# Fitting an antibody to a mixed helical surface on a YqaH family protein

A helical surface that interleaves charged and nonpolar side chains poses a double problem. A binder must cover the hydrocarbon while leaving each nearby charge either in water or beside a suitable partner. The target here, a YqaH family protein from Bacillus (possibly one domain of it), presents such a surface to an antibody Fv. The structures and the changes in binding described below are all computed, and none is measured in the laboratory.

Target sequence: MNLDKFLKNDREKAEELLKATHALVIESMLKAWIDKDYTACVKHAALIISHCQDLKRMETCKALQETLDALSEKEISRLGRGDLNQIK

Starting design: VH: QVQLVQSGAEVRKPGASVTVSCKTSGYTFTGSNIVWVRQAPGQGLEWMGVIIPLVGVSYFAQKFKGRVTLTRDTSTSTVFMELSSLRSDDTAIYYCARKDYYFSDGQWVSYIDFWGQGTLVTVSS VL: DIVMTQSPLSLPVTPGEAASISCRSSQSLLLFGGPTLLDWYLQKPGQSPQLLIYLVSNRFTGVPHRFSGSGSGTEFTLKISRVEAEDVGVYYCMQSLYSYTFGQGTKVEIK

The two are predicted to dock like this:
């Protein structure tokens, strides 16, 4: 599973949500749609939306961290390629 | 080592209900689904339903809709199958099994990889 | 429901012979934009079912290479290149596209 869109600390939860969301689509939503059970469709869609919002927030956290890392690397480059010990 | 351990054999009269438990270990309970499959004596396999433990959502084969309930207890990593209004043709071995989902090479992969030992339910009048 | 039809239902074999089991579905098992949802299981005498092949042709972990699956659309085949005594049991195909349905089973036994 490609979890590179997520911070390392988020990957276990993201994987859980990805698996659960896929199962909701295949085992619940698709079958509710085929059965024309629109009340069930609404309930399943709400769960899918909630999970997708959590996943999107995790992606945003990864993107923000990548921006912060790039800014830190730019500051390190401005100081030269020398000793990086002051950062740690 | 993934394990699914089911409760023991049950005997019931027609019209009663039965509950079979399926206790899981060796994996993250909410990270996979649990399916229920039964097998009447001398017969093939018959799917009953599936539960998504993270959210408690279930879907059932049409034949069992209205008679089967799947629930779970995340604190004990256990799934429960209740079958009501029992008939003599409900006599069978009942299995729980883990359905896992995995994304690989741009595609979702799913399979039922670990099975419980089975629980004999006998309905006799 | 999607009907799964296996043939043969009984398959006596001599050890070392090849075996072939057919499975036909009443409609395509291709998931919209995704995989073909056809799996194969073996139930050895007195045991729970075990997964052999998932998504038509993929061997599950630990399954010997003598087992292979093929097919597409509505026609699927499980082959055992050289049957061994431990391969005795009932083989089931299963679809998981809509609900789950198993074929009737093919009992493989040694002559």
């Amino acid at each position: 599973m490609n979890l590179d869109k997520f911070l390392k600390n988020d990957r276990e939860k993201a994987e859980e949500l990805l698996k659960a969301t896929h199962a909701l689509v295949i085992e619940s939503m698709l079958k509710a749609w085929i059965d024309k059970d629109y009340t069930a469709c609404v309930k399943h869609a709400a769960l899918i939306i909630s999970h997708c919002q959590d996943l999107k927030r995790m992606e945003t956290c990864k993107a923000l961290q990548e921006t912060l890392d790039a800014l830190s690397e730019k500051e390190i480059s401005r100081l030269g390629r020398g000793d990086l010990n002051q950062i740690k | 080592q993934v394990q699914l351990v089911q409760s023991g054999a049950e005997v019931r009269k027609p019209g009663a209900s039965v509950t079979v438990s399926c206790k899981t270990s060796g994996y993250t309970f909410t990270g996979s689904n649990i399916v229920w499959v039964r097998q009447a004596p001398g017969q093939g396999l018959e799917w009953m339903g599936v539960i998504i433990p993270l959210v408690g959502v279930s879907y059932f084969a049409q034949k069992f809709k209205g008679r089967v309930t799947l629930t779970r207890d995340t604190s004990t990593s256990t799934v429960f199958m209740e079958l009501s209004s029992l008939r003599s043709d409900d006599t069978a071995i009942y299995y729980c099994a883990r359905k896992d989902y995995y994304f690989s090479d741009g595609q979702w992969v799913s399979y039922i990889d670990f099975w419980g030992q089975g629980t004999l339910v006998t309905v006799s009048s | 429901d999607i009907v799964m039809t296996q043939s043969p239902l009984s398959l006596p074999v001599t050890p070392g012979e090849a075996a072939s089991i057919s499975c036909r579905s009443s409609q395509s098992l291709l998931l919209f934009g995704g995989p073909t949802l056809l799996d194969w299981y073996l139930q050895k005498p007195g045991q729970s079912p075990q997964l052999l092949i998932y998504l038509v042709s993929n061997r599950f972990t630990g399954v010997p290479h003598r087992f292979s699956g093929s097919g597409s659309g509505t026609e699927f085949t499980l082959k055992i290149s050289r049957v061994e005594a431990e391969d005795v049991g009932v083989y089931y195909c299963m679809q998981s596209l809509y609900s789950y349905t198993f074929g009737q089973g093919t009992k493989v036994e040694i002559k």

Numbering is sequential along each chain and follows no antibody scheme. Binder residues are marked heavy or light, and all others belong to the target.

In the starting model, heavy I52, L54, V55 and V57 of CDR-H2 cover a patch that includes A20, A23, L24 and L47. Heavy D100, K99 and K65 form salt bridges with K19, E27 and D35, respectively. The aromatic residues of CDR-H3 gather around M1 and H22, while the light chain meets I26, E27, L30 and I34. Each variant is made from, and compared with, the best design so far, called the working design.

## Heavy F103N

Heavy F103, in CDR-H3, rests against M1 and shares a backbone hydrogen bond with it. Relative to the working design, asparagine here weakens the predicted association and is not retained. The variant cannot be placed reliably on the target, so the loss of nonpolar surface is only a possible explanation.

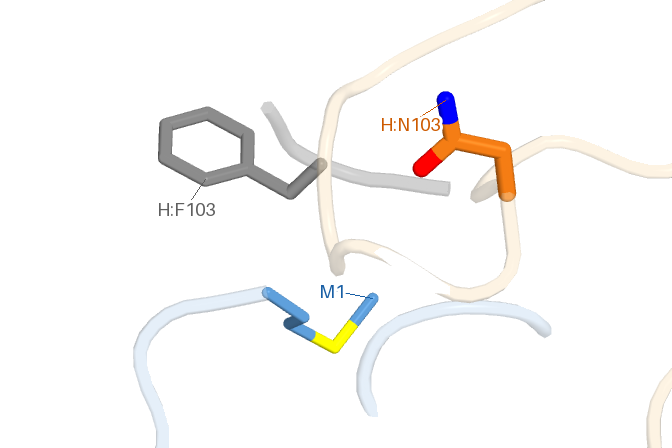
Heavy F103N beside target M1, with the variant laid onto the earlier pose; in close-ups the old side chain is gray, the new one orange and target residues blue. Each close-up shows one of several predicted models, with close polar atoms joined by dashes; a bond that most other predictions lack is treated as absent in the text.

## Light L97N

Light L97, in CDR-L3, has no persistent contact with the target. Replacing it with asparagine leaves the modelled hold about as it was. The asparagine also lacks a partner, which probably explains the tolerance. Elsewhere, heavy V55 gains contact with L24 and light L31 loses I26. The working design is unchanged.

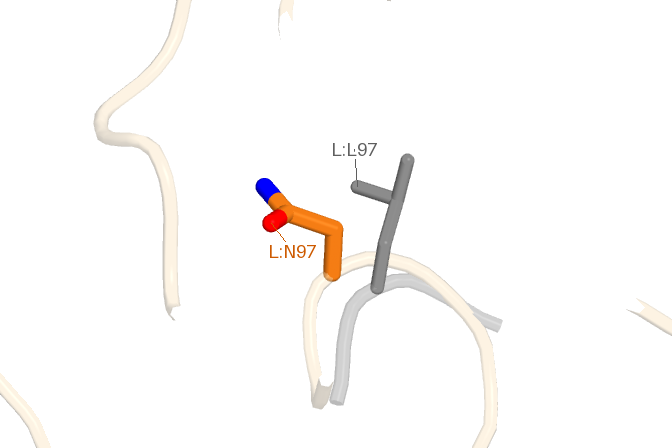
Light L97N, with no target residue close enough to be drawn.

## Heavy Y102H

Heavy Y102, in CDR-H3, only grazes M1. Histidine at this position produces roughly equivalent predicted binding and is not adopted. The variant's pose is too uncertain to interpret, although the tyrosine appears to have little contact to lose.

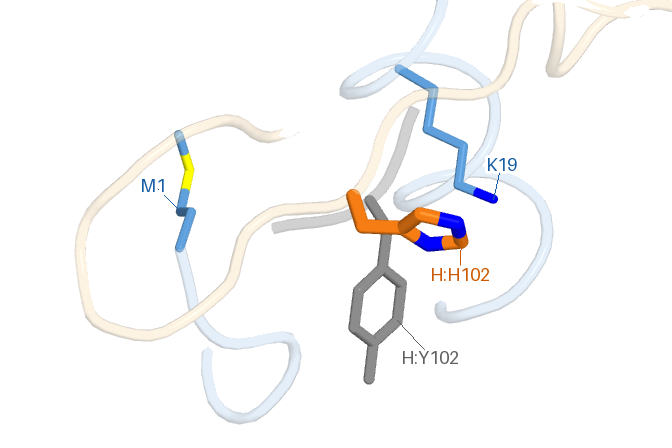
Heavy Y102H with target M1 and K19.

## Heavy F103V

This variant puts valine in place of heavy F103, whose ring and backbone both engage M1. The predicted verdict is an essentially equivalent binder, and phenylalanine stays. No dependable pose emerges, but the contrast with asparagine suggests that nonpolar character matters more here than an aromatic ring.

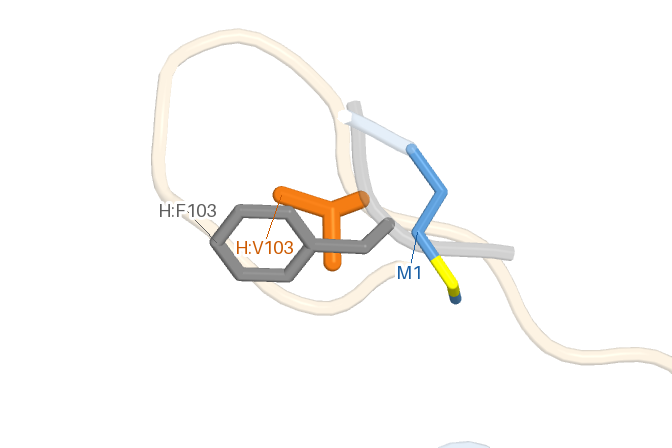
Heavy F103V with target M1.

## Heavy Y59H

Heavy Y59, in CDR-H2, lies against K31 and hydrogen bonds to D35. Substituting histidine greatly strengthens the predicted association, and the variant becomes the working design.

The histidine keeps K31, gives up the bond to D35 and now touches E27. Contacts also appear farther away, with heavy T28 meeting E16, heavy I52 meeting A20 and heavy L54 meeting L17. The smaller ring may let the heavy chain settle more closely along the helix, a gain that could outweigh the lost hydrogen bond.

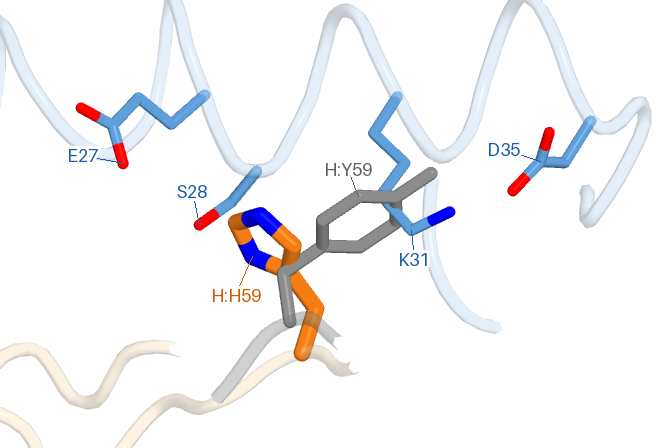
Heavy Y59H with target E27, S28, K31 and D35.

## Light Y100N

Light Y100, in CDR-L3, leans on E27 and hydrogen bonds to it. Asparagine leaves the computed hold much as it was, and the tyrosine is kept. The shorter side chain makes no lasting target contact. That this costs so little may reflect the partners that E27 already has in the heavy chain.

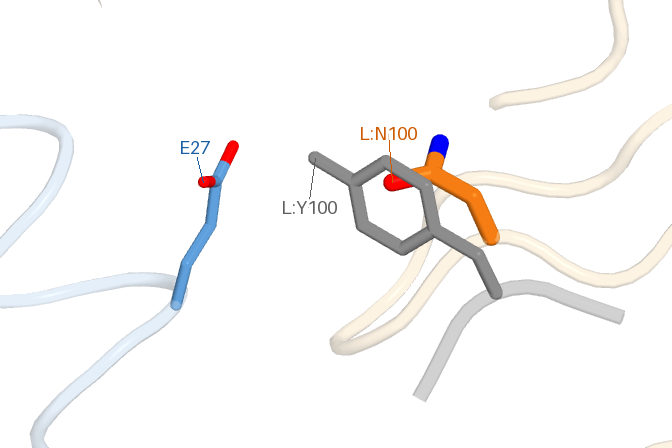
Light Y100N with target E27.

## Heavy Y101D with light Y98G

Two tyrosines change together, to aspartate and glycine. Heavy Y101, in CDR-H3, lies across K19, H22, A23 and E27, with a hydrogen bond to E27 and a backbone hydrogen bond to K19. Light Y98, in CDR-L3, covers K31 and I34 and hydrogen bonds to D35. The pair produces looser predicted binding and is set aside.

The aspartate brings a negative charge close to E27, and the glycine scarcely reaches K31 and I34. The pose shifts: heavy T28 and T30 leave E16 and heavy I52 leaves A20, while new contacts include a salt bridge from heavy K65 to D37. Repulsion and lost packing are both plausible causes, and this variant cannot separate them.

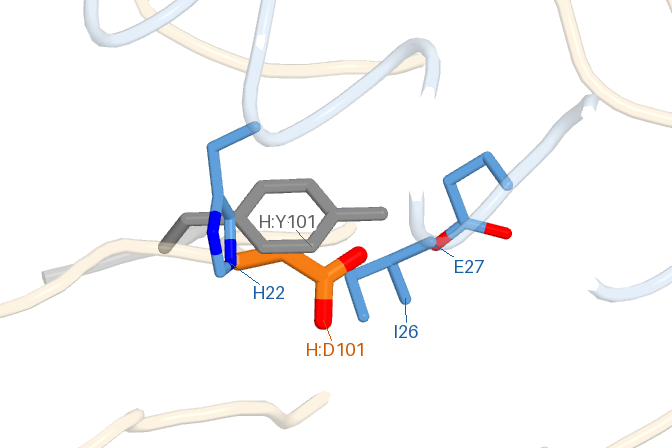
Heavy Y101D with target H22, I26 and E27, the old binder laid onto the new pose.

## Light S99P

Light S99, in CDR-L3, brushes K31. With proline in its place, the prediction is an impaired binder, so serine remains. Proline has no sustained target contact, and heavy Y101 loses its backbone hydrogen bond to K19, although heavy H59 gains packing and a hydrogen bond with S28. Proline restricts the backbone and removes an amide hydrogen, which may disturb the neighbouring loops.

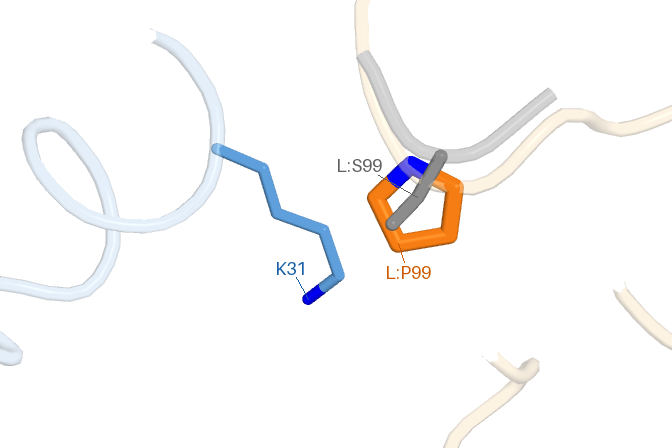
Light S99P with target K31.

## Light F32A with light Y100K

Alanine replaces light F32, a CDR-L1 residue with no regular target contact, and lysine replaces light Y100, which touches and hydrogen bonds to E27. Together they weaken the modelled association, and neither is kept.

The lysine nevertheless forms a salt bridge with E27, and heavy H59 gains contact with S28, so the contacts do not explain the decline. A further positive charge near heavy K99 may be costly, or the phenylalanine may support the loops. Neither substitution is isolated here.

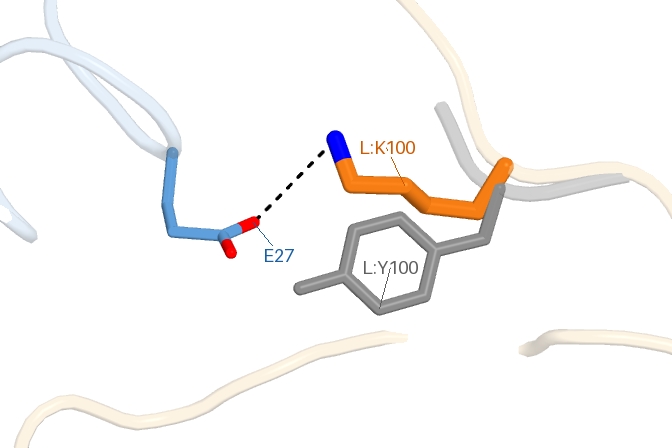
Light Y100K with target E27.

## Heavy L54P

Heavy L54, in CDR-H2, sits against E16, L17 and A20. Proline leaves the predicted hold looser and is rejected. It reaches only A20, and light L31 also loses I26. The compact ring probably cannot cover the surface that leucine spans, and it may strain the loop as well.

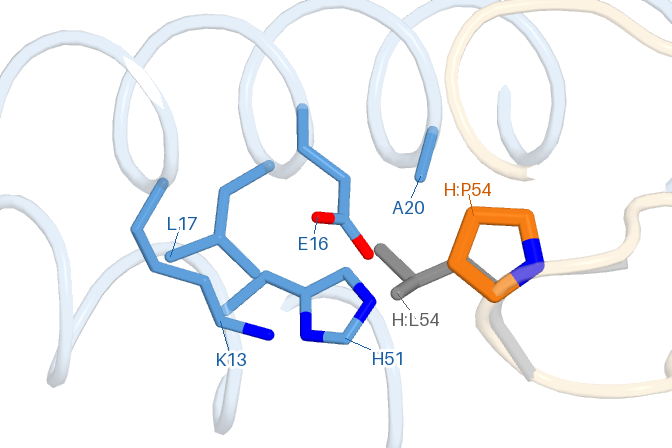
Heavy L54P with target K13, E16, L17, A20 and H51.

## Heavy L54G

Glycine removes the side chain with which heavy L54 touches E16, L17 and A20. This produces looser computed binding, and leucine stays. The position loses its stable contacts and heavy I52 parts from A20, while heavy H59 gains a hydrogen bond to the E27 backbone. Since flexible glycine and rigid proline both fare poorly, missing nonpolar bulk is the simplest shared explanation.

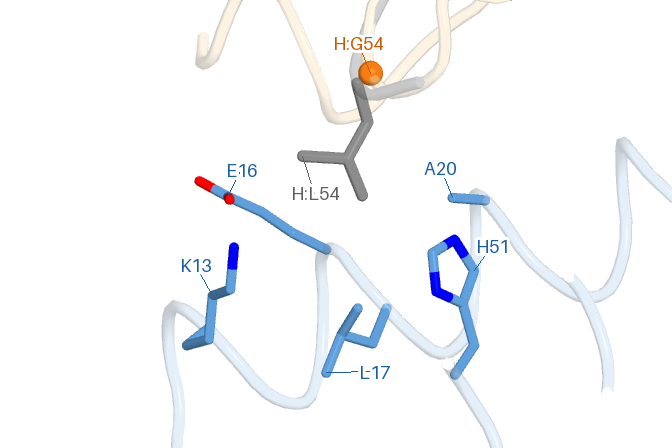
Heavy L54G with target K13, E16, L17, A20 and H51.

## Heavy V55A

The adjacent heavy V55 contacts L47. Shortened to alanine, it gives a binder predicted to be about equivalent, and the working design stands. The alanine touches L24 instead. Elsewhere, heavy T28 hydrogen bonds to E12, heavy H59 bonds to the E27 backbone and light Y98 rests on D35. These adjustments may offset the lost contact.

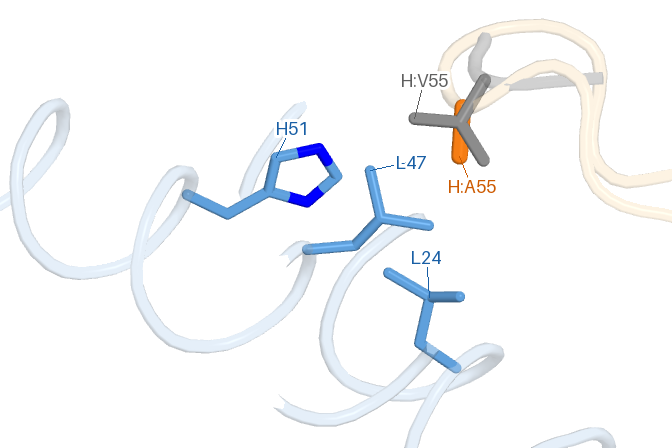
Heavy V55A with target L24, L47 and H51.

## Light S99T

Threonine replaces light S99, which makes only glancing contact with K31. The substitution strengthens the predicted association and enters the working design. The new side chain packs against K31, with no other change in contacts. Threonine keeps a hydroxyl and adds a methyl group, which likely suits the hydrocarbon stem of the lysine without imposing the backbone constraint of proline.

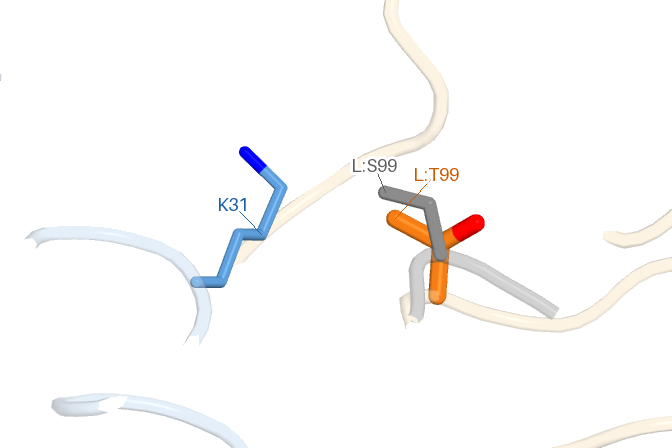
Light S99T with target K31.

## Heavy L54A

In the current working design, heavy L54 touches L17 and A20. Alanine leaves the modelled hold looser and is not carried forward. Its methyl group only skims A20, while heavy I52 loses A20, heavy V57 loses L24 and light L31 loses I26. New contacts from heavy V55 to L24 and from heavy H59 to S28 apparently do not compensate. The position seems to need reach as well as nonpolar character.

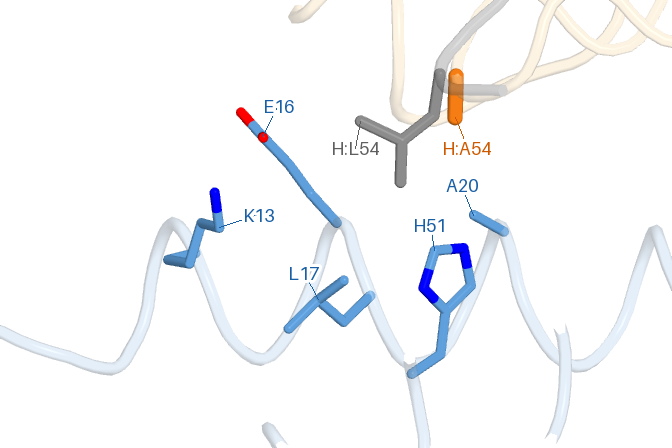
Heavy L54A with target K13, E16, L17, A20 and H51.

## Heavy T28N with heavy V109I

Heavy T28, in CDR-H1, lies against E16 and becomes asparagine. Heavy V109, in CDR-H3, has no consistent target contact and becomes isoleucine. The pair produces tighter predicted binding, and both substitutions are adopted.

The asparagine keeps the contact with E16 and adds a hydrogen bond, as suits an amide beside a carboxylate. The isoleucine still does not engage the target. The new bond is the more visible explanation, but the isoleucine could support its loop, so neither can be credited alone.

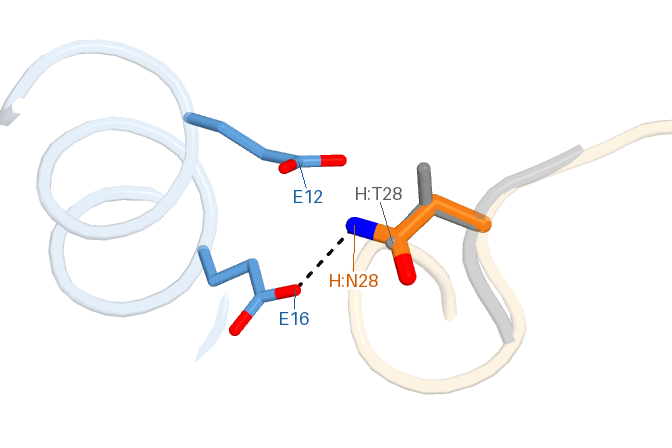
Heavy T28N with target E12 and E16.

## Heavy L54G with light Y98F

Glycine replaces heavy L54, which touches E16, L17 and A20, and phenylalanine replaces light Y98, now against L30, K31 and I34. The predicted verdict is a severely impaired binder, and the pair is discarded.

The glycine makes no stable contact, heavy I52 loses A20, and the phenylalanine retains only L30. Heavy V55 gains L24, and heavy H59 and Y101 add contacts with E27. The decline is larger than with heavy L54G alone, perhaps because both ends of the site loosen at once. The working design has changed in between, however, so the cost of removing the hydroxyl remains uncertain.

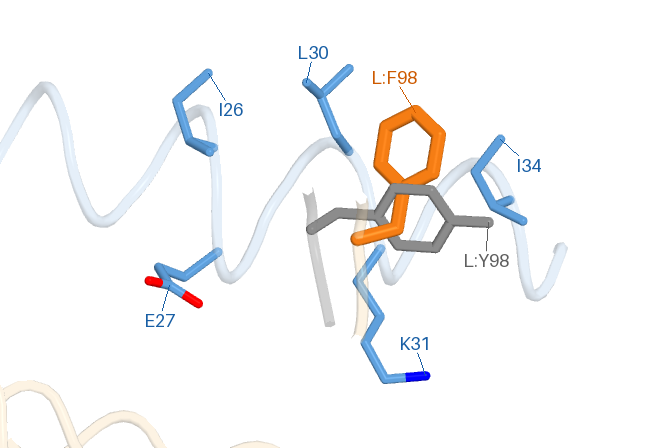
Light Y98F with target I26, E27, L30, K31 and I34.

## Heavy D100H

Heavy D100, in CDR-H3, forms a salt bridge with K19. Histidine weakens the computed association, and aspartate is retained. The ring makes only marginal contact with K19, although heavy F103 regains its backbone hydrogen bond with M1. A mostly neutral histidine probably cannot replace a carboxylate as the partner of this lysine.

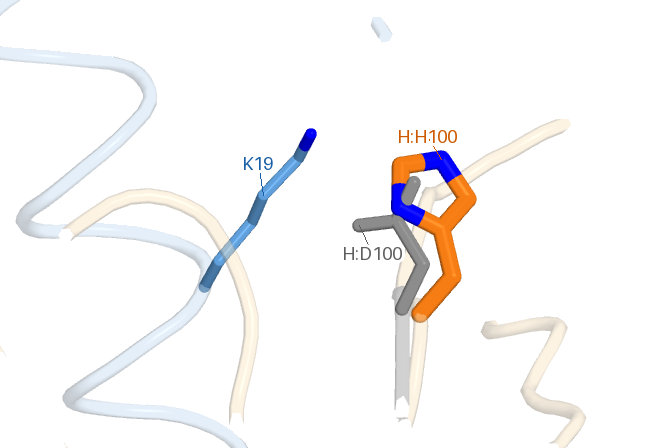
Heavy D100H with target K19.

## The resulting design

The best design overall carries heavy T28N, Y59H and V109I together with light S99T. It is predicted to bind far better than the starting design, and its interface is modelled with confidence.

Final sequence: VH: QVQLVQSGAEVRKPGASVTVSCKTSGYNFTGSNIVWVRQAPGQGLEWMGVIIPLVGVSHFAQKFKGRVTLTRDTSTSTVFMELSSLRSDDTAIYYCARKDYYFSDGQWISYIDFWGQGTLVTVSS VL: DIVMTQSPLSLPVTPGEAASISCRSSQSLLLFGGPTLLDWYLQKPGQSPQLLIYLVSNRFTGVPHRFSGSGSGTEFTLKISRVEAEDVGVYYCMQSLYTYTFGQGTKVEIK

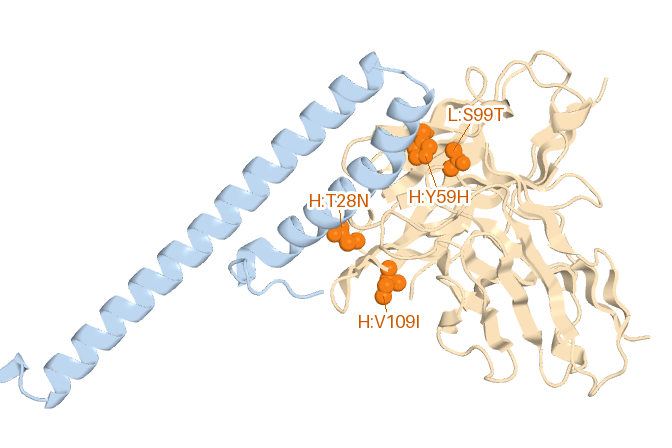
The whole final complex, with the target pale blue, the binder pale orange and the side chains that differ from the start as orange spheres.

## What the target asks of a binder

The predictions favor nonpolar packing along the helix, bordered by matched polar groups. Heavy position 54 calls for a side chain with the reach of leucine over L17 and A20, beside heavy I52 and V57. Heavy Y101 and W108 cover the region around H22, and light Y98 covers L30, K31 and I34, although their individual contributions are not isolated. Near K31, histidine is strongly preferred to tyrosine at heavy 59, and threonine is preferred to serine at light 99. K19 is better served by an acid at heavy 100, while the E16 partner asparagine at heavy 28 is favored in combination with isoleucine at heavy 109.

There is some latitude at heavy 55 and 102 and at light 97 and 100, and heavy 103 accepts nonpolar valine. The predictions disfavor small residues at heavy 54, proline there or at light 99, asparagine at heavy 103 and loss of the salt bridge to K19. They also counsel caution over new charges beside E27, since paired substitutions that introduce either sign lower predicted binding, even when a salt bridge forms.